Biochemist: The target is the ribonuclease P protein component from Bacteroidota: MRETLPKSEILRSKNTIDLLFKSGTALEEKPIKLLYLLFENTTGIEVGFTVPKKCFKKAHQRNLLRRRMKESFRKNKKHILPHLLSKNIQLKIFFIYTSSQTTDYKTIEHKIIVLLQRLIKVV

The starting antibody Fv is: VH: QVQLQQSDAELVKPGASVKISCKASGYTFTIFGTHWAKQKPEQGLEWIGYIMLAIGKIKYNEKFKGKATLTADKSSSTAYMQLNSLTSEDSAVYFCKRSVGDHWGQGTTLTVSS VL: DIQMTQSPASLSVSVGETVTITCRASENIKSKLAWYQQKQGKSPQLLVYAADNLEDGVPSRFSGSGSGTQYSLKINSLQSEDFGSYYCQHNGNFPYTFGGGTRLEIK

Modelled complex:
């Protein structure tokens, strides 16, 4: 499985993002929260990442954490994509950083792996 | 435990309507859709349609458009199927199923009798 | 709509035998096929998804195979609890369609 994150896997639709925050289901592994919605008759994943301004005032800190979450997902999506293909389902997901303290890459990656493992079990 | 509990068997007259319910428990109702299927005695299964409330998606088998109407209620975690203008051809067992995984309701027997 | 042609319609066999049930799709369904078992008076139970993936909890004597338009369910060393009806289903896109079913009977 390639470890790229192509444009087709980046969640861009404002309407879908709004629906995800309104109606999505949450899983949490502090300092990361995952929102998701499940779709049938298509496969794959669309992903978004946010670090709220209320948690970090400086943009470079928010960009650093967002990039760590994005990189962690890009390297580990291989653990869920075959499952989605086999079930003929698509996920639209959003990772939200929920702490006011920075967290190193290894911890972020571990939490994202656990969230993806939990997601496999519920879909 | 994921469970889908369907309403009791119905005996109705031709021309009437019926509303079959499918109450979900053990999962977050809004993130999964609900499928409906029909099974007549000694005949196979027919897919009727699909509803997923969270994304406002409803799809019907063309054969059942106008016959079946699918709705859902988030507050009660219940999917519904209404069957209209009933005839003897509608006498069957009707199943609901969660969109992902192997989770079926127990079936609702509908008998349309003059 | 994709038509699923399932055969045989019925089969009479003894415990311990090996059974093969087939489904042919009217067009390439890209392995988007499920196999269900249904015992009399019960709801269907999933055996195989995506043509060859065994559902958790299903005995290993069941296996699915095939691709394109041709698919099979195999039951090795048939057990007494395996008698009932079997259905294939195309579920790659709407509308979903079922095969006509196979009634598997003892003897």

Structural biologist: The structures and binding effects are all computed, not measured, and could be mistaken.

Biochemist: Numbering each chain sequentially, with H: for heavy, L: for light and target residues unprefixed, tell me whether L:p.Tyr96Arg affects binding.

Structural biologist: It seems to: predicted binding improves greatly. In CDR-L3, L:Tyr96 hydrogen-bonds to the target's Glu40 and Asn41, whereas arginine bonds to the Glu40 backbone. A positive charge probably suits that acidic neighbour. Elsewhere, H:Phe32 gains contact with Val123 and H:Ile55 with Leu37, though some other packing is lost. This mutant becomes the incumbent, the design to beat.

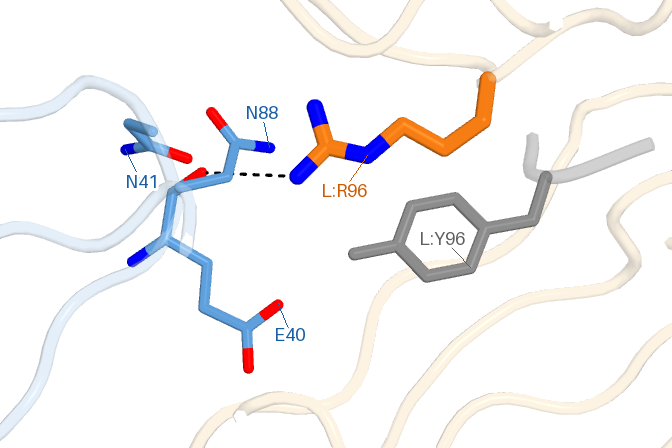
L:p.Tyr96Arg near Glu40, Asn41 and Asn88, with the old side chain gray, the new one orange and target residues blue. Dashes in these pictures mark polar contacts in a single prediction; only those that persist from model to model count as bonds in the text.

Biochemist: Is binding worse or better with H:p.Val100Leu and L:p.Phe94Trp?

Structural biologist: Far worse, by prediction. In the incumbent, H:Val100 of CDR-H3 rests against Lys87 and Ile89, and L:Phe94 of CDR-L3 against Glu40 and Asn41. Larger side chains may crowd these spots, but the mutant has no reliable modelled placement to show it. Both mutations are dropped.

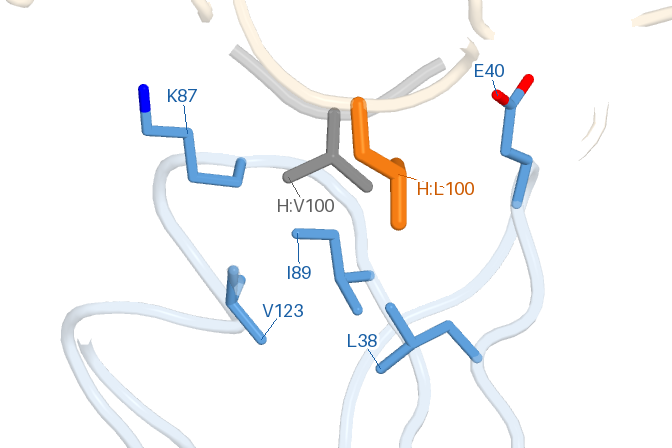
H:p.Val100Leu among target Leu38, Lys87, Ile89 and Val123.

Biochemist: Determine whether binding rises after L:p.Gly92Ser and L:p.Phe94Asp.

Structural biologist: Yes, it is predicted to rise, and both CDR-L3 mutations carry forward. L:Asp94 exchanges the ring's packing against Glu40 and Asn41 for a hydrogen bond to Asn41, plausibly a better match for this polar patch. L:Gly92 grazes Asn41, while serine makes no lasting contact. Their contributions cannot be separated.

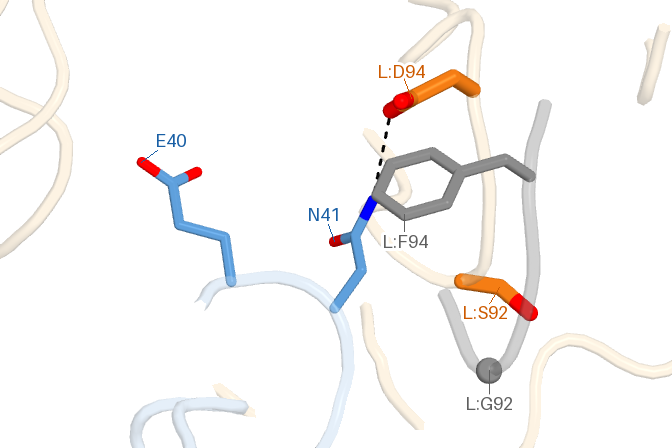
L:p.Phe94Asp and L:p.Gly92Ser beside target Glu40 and Asn41.

Biochemist: True or false: the mutant with H:p.Gly33Asn and L:p.Tyr49Thr binds less tightly than the incumbent.

Structural biologist: True, modelled binding is weaker, so neither stays. In CDR-H1, H:Asn33 hydrogen-bonds to Glu40, which glycine hardly reaches. Framework residue L:Tyr49 lies against Ser86 and Lys87, whereas threonine only bonds to the Ser86 backbone. The new bonds may not repay the lost packing.

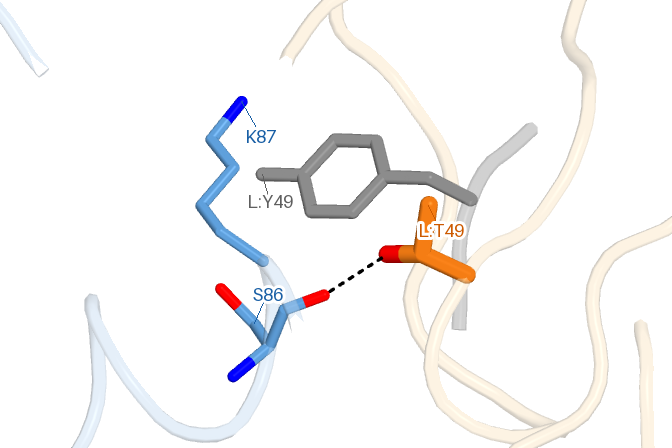
L:p.Tyr49Thr beside target Ser86 and Lys87.

Biochemist: Suppose H:p.His35Lys and L:p.Asn91His go in. What happens to binding?

Structural biologist: Predicted binding decreases sharply, and the incumbent stands. H:His35 in CDR-H1 hydrogen-bonds to Glu40, while L:Asn91 in CDR-L3 touches Asn88 and bonds to it through its own backbone. The mutant's position on the target is uncertain, so contacts cannot explain the drop.

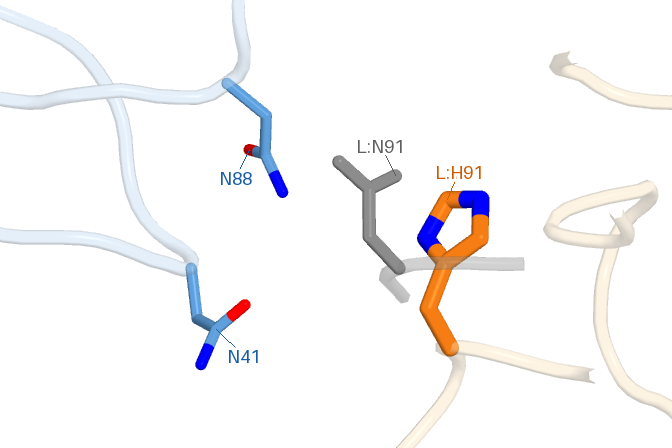
L:p.Asn91His near target Asn41 and Asn88.

Biochemist: Good or bad for binding: H:p.His35Tyr with H:p.Ser99Glu?

Structural biologist: Very bad in the prediction, so both are discarded. H:His35 and CDR-H3's H:Ser99 each hydrogen-bond to Glu40. Tyrosine might crowd that carboxylate and glutamate might repel it, but no dependable structure emerges to check either idea.

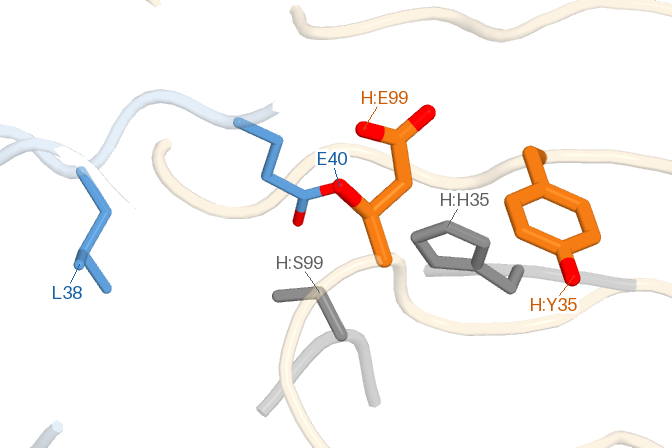
H:p.Ser99Glu and H:p.His35Tyr near target Leu38 and Glu40.

Biochemist: Tell me whether H:p.Ala54Ser with H:p.Ser99Val affects binding.

Structural biologist: It seems to: computed binding weakens greatly, and the incumbent remains. H:Val99 still touches Glu40 but lacks the hydroxyl that bonds to it. In CDR-H2, H:Ser54 skims Leu19, Ser23 and Leu37 just as alanine does. The lost hydrogen bond is therefore the likelier cause, though it is not isolated.

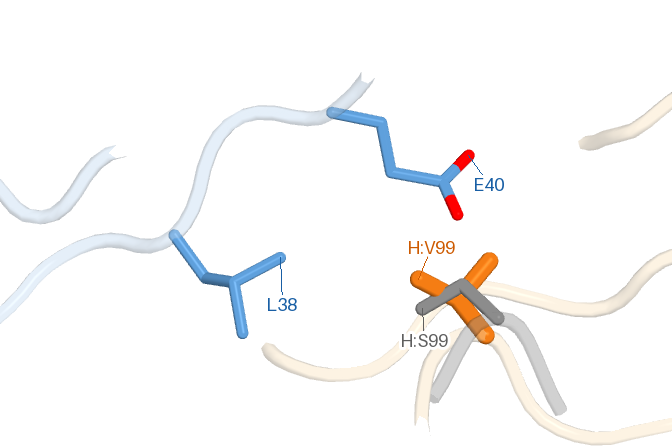
H:p.Ser99Val beside target Leu38 and Glu40.

Biochemist: Is binding worse or better with H:p.Ile31Thr and L:p.Asn53Leu?

Structural biologist: Better, as modelled, making this the new incumbent. H:Ile31 in CDR-H1 contacts Gly24, Thr25 and Tyr36. Threonine keeps the Tyr36 contact and hydrogen-bonds to Thr25, so its mix of methyl and hydroxyl may suit this partly polar surface. In CDR-L2, L:Leu53 only brushes Ser86, like the asparagine it replaces, but the gain belongs to the pair.

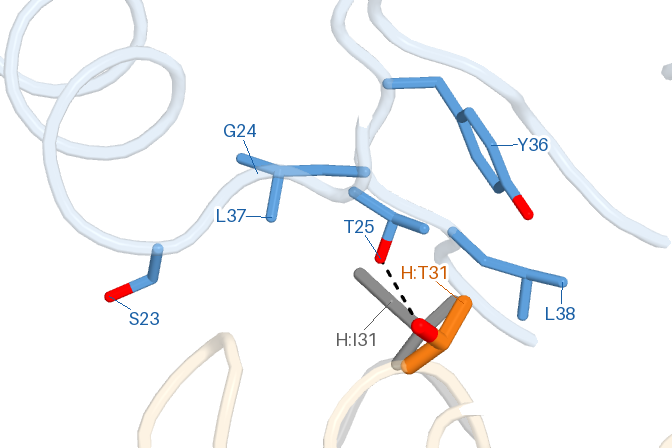
H:p.Ile31Thr near target Gly24, Thr25 and Tyr36.

Biochemist: Determine whether binding rises after H:p.Met52Asn and L:p.Arg96Tyr.

Structural biologist: No, it is expected to fall, so neither is kept. L:Arg96 now forms a salt bridge with Glu40, which tyrosine trades for packing and a hydrogen bond at Asn41. In CDR-H2, H:Met52 leans on Leu38, which the shorter, polar asparagine scarcely reaches. The bond from H:Ser99 to Glu40 also disappears. Any of these losses could matter.

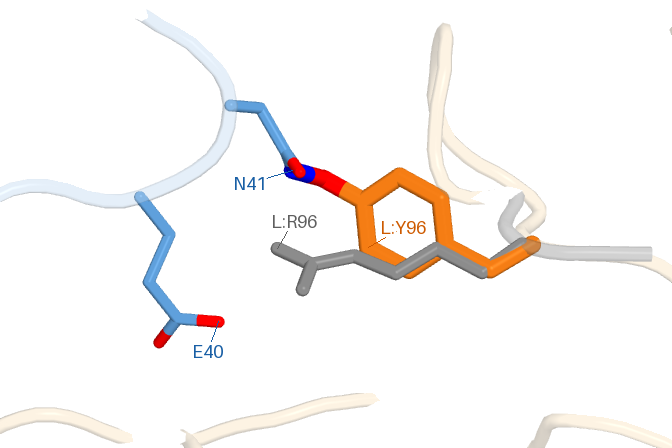
L:p.Arg96Tyr beside target Glu40 and Asn41.

Biochemist: True or false: the L:p.Tyr49Gln mutant binds less tightly than the incumbent.

Structural biologist: False; predicted binding is roughly equal, and tyrosine stays. Glutamine keeps the Lys87 contact but loses Ser86. L:Leu53 settles against Ser86 and H:Val100 against Lys87, perhaps compensating.

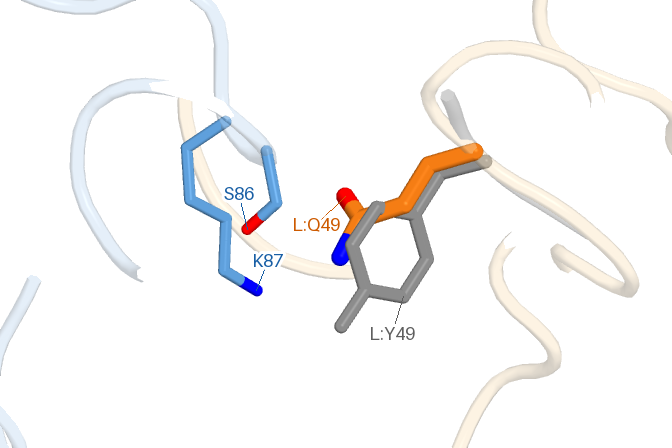
L:p.Tyr49Gln beside target Ser86 and Lys87.

Biochemist: What happens to binding if H:p.Thr28Val and L:p.Asn91Asp are introduced?

Structural biologist: Computed binding stays put, as does the incumbent. In CDR-H1, H:Val28 meets Thr25 as the similarly shaped threonine does. L:Asp91 retains the backbone bond to Asn88 and adds packing and another hydrogen bond there, without evident benefit.

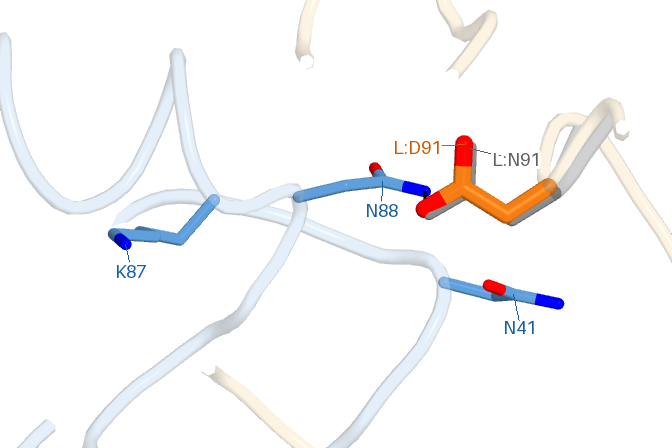
L:p.Asn91Asp near target Asn41, Lys87 and Asn88.

Biochemist: Good or bad for binding: H:p.Ser99Asp with L:p.Ala50Phe?

Structural biologist: Bad, by a large predicted margin, so both are rejected. H:Asp99 replaces serine's hydrogen bond with a negative charge close to Glu40, making repulsion a likely contributor. L:Phe50 in CDR-L2 contacts Ser86 as alanine does, though its bulk could also cost something. Heavy-chain contacts with Leu37 and Leu38 are lost too.

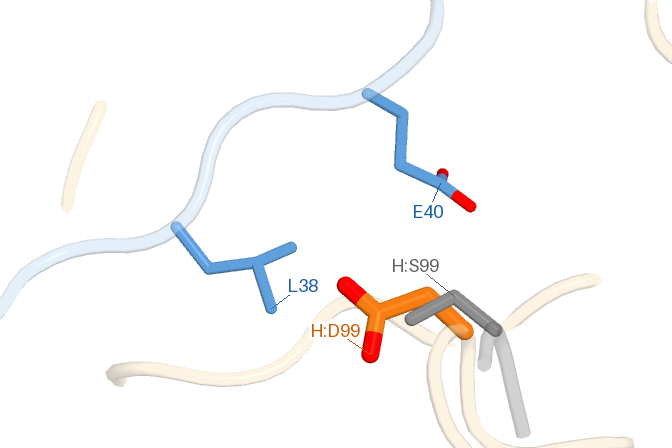
H:p.Ser99Asp beside target Leu38 and Glu40.

Biochemist: Tell me whether H:p.Tyr50Ser with L:p.Asn91Ser affects binding.

Structural biologist: It doesn't appear to in the prediction, so the incumbent holds. H:Tyr50 in CDR-H2 only grazes Glu40, leaving little to lose when serine falls out of contact. L:Ser91 preserves the backbone bond to Asn88 and adds a second bond, while H:Val100 loses Ile89 and Val123. These changes may offset each other.

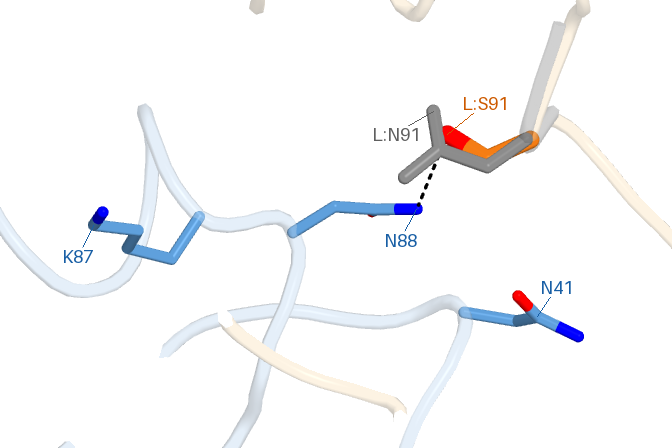
L:p.Asn91Ser near target Asn41, Lys87 and Asn88.

Biochemist: Is binding worse or better with H:p.Tyr50Phe and L:p.Tyr49Glu?

Structural biologist: Neither; modelled binding is about the same, and the pair is not adopted. H:Phe50, like tyrosine, hardly meets Glu40. L:Glu49 gives up Ser86 but forms a salt bridge with Lys87, which may only repay the cost of stripping water from the charges.

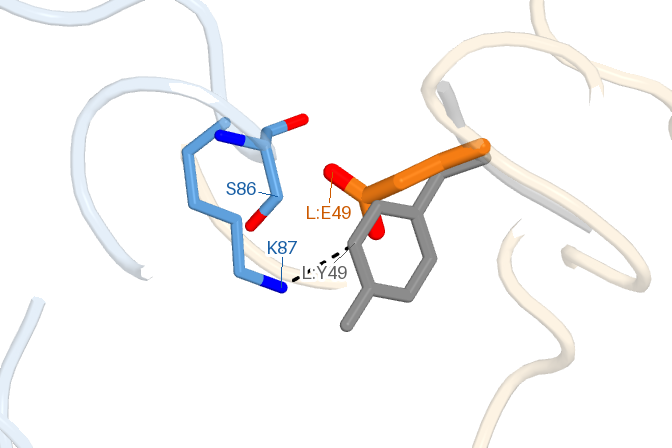
L:p.Tyr49Glu beside target Ser86 and Lys87.

Biochemist: Determine whether binding rises after H:p.Gly33Lys and H:p.Ile55Arg.

Structural biologist: No, predicted binding falls steeply, and neither carries forward. Unlike glycine, H:Lys33 forms a salt bridge with Glu40, but the antibody shifts and H:His35 loses its bond there. In CDR-H2, H:Ile55 sits against Leu19, Leu37 and Phe39; arginine loses Leu37 and brings charge to this hydrophobic patch. Either that mismatch or crowding around Glu40 could be responsible.

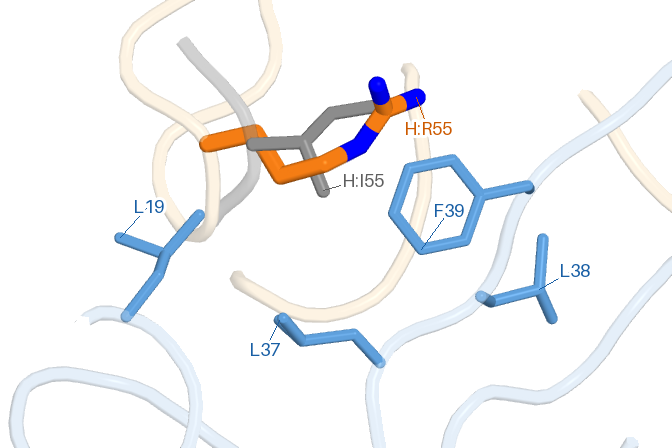
H:p.Ile55Arg among target Leu19, Leu37, Leu38 and Phe39.

Biochemist: Which design comes out best overall?

Structural biologist: The one carrying H:p.Ile31Thr, L:p.Asn53Leu, L:p.Gly92Ser, L:p.Phe94Asp and L:p.Tyr96Arg, which has a confidently modelled interface and is predicted to bind far better than the start: VH: QVQLQQSDAELVKPGASVKISCKASGYTFTTFGTHWAKQKPEQGLEWIGYIMLAIGKIKYNEKFKGKATLTADKSSSTAYMQLNSLTSEDSAVYFCKRSVGDHWGQGTTLTVSS VL: DIQMTQSPASLSVSVGETVTITCRASENIKSKLAWYQQKQGKSPQLLVYAADLLEDGVPSRFSGSGSGTQYSLKINSLQSEDFGSYYCQHNSNDPRTFGGGTRLEIK

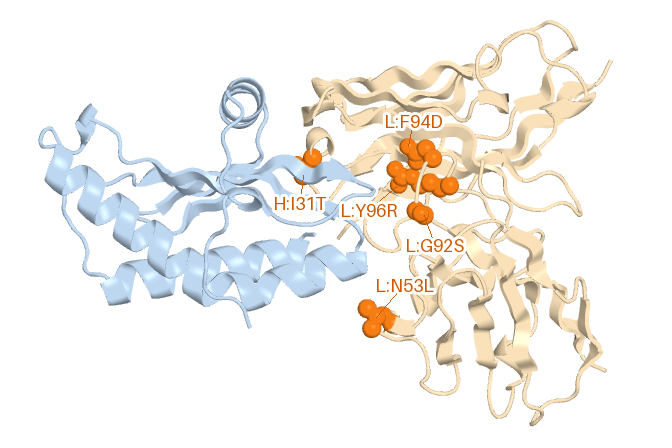
The final complex, with the target pale blue, the binder pale orange and side chains that differ from the start as orange spheres.

Biochemist: What does this target want from a binder?

Structural biologist: The predictions favor surrounding Glu40 with hydrogen-bond donors, H:His35 and H:Ser99, and a positive partner, L:Arg96, the only gain traced to a single mutation. They favor hydrophobic side chains, H:Phe32, H:Met52, H:Ile55 and H:Val100, over Leu19, Leu37, Leu38, Phe39, Ile89 and Val123. Small polar groups appear to suit polar neighbours, as with H:Thr31 at Thr25 and L:Asp94 at Asn41. There is more freedom around Ser86 to Asn88, where L:Tyr49 can become glutamine or glutamate, and L:Asn91 aspartate or serine.

The warnings come from paired mutations, so they are less certain. The predictions argue against acidic or nonpolar replacements for H:Ser99, replacing H:His35, enlarging H:Gly33 or H:Val100, and putting charge at H:Ile55. An extra hydrogen bond or salt bridge does not by itself promise better predicted binding, especially if it disturbs the existing bonds to Glu40.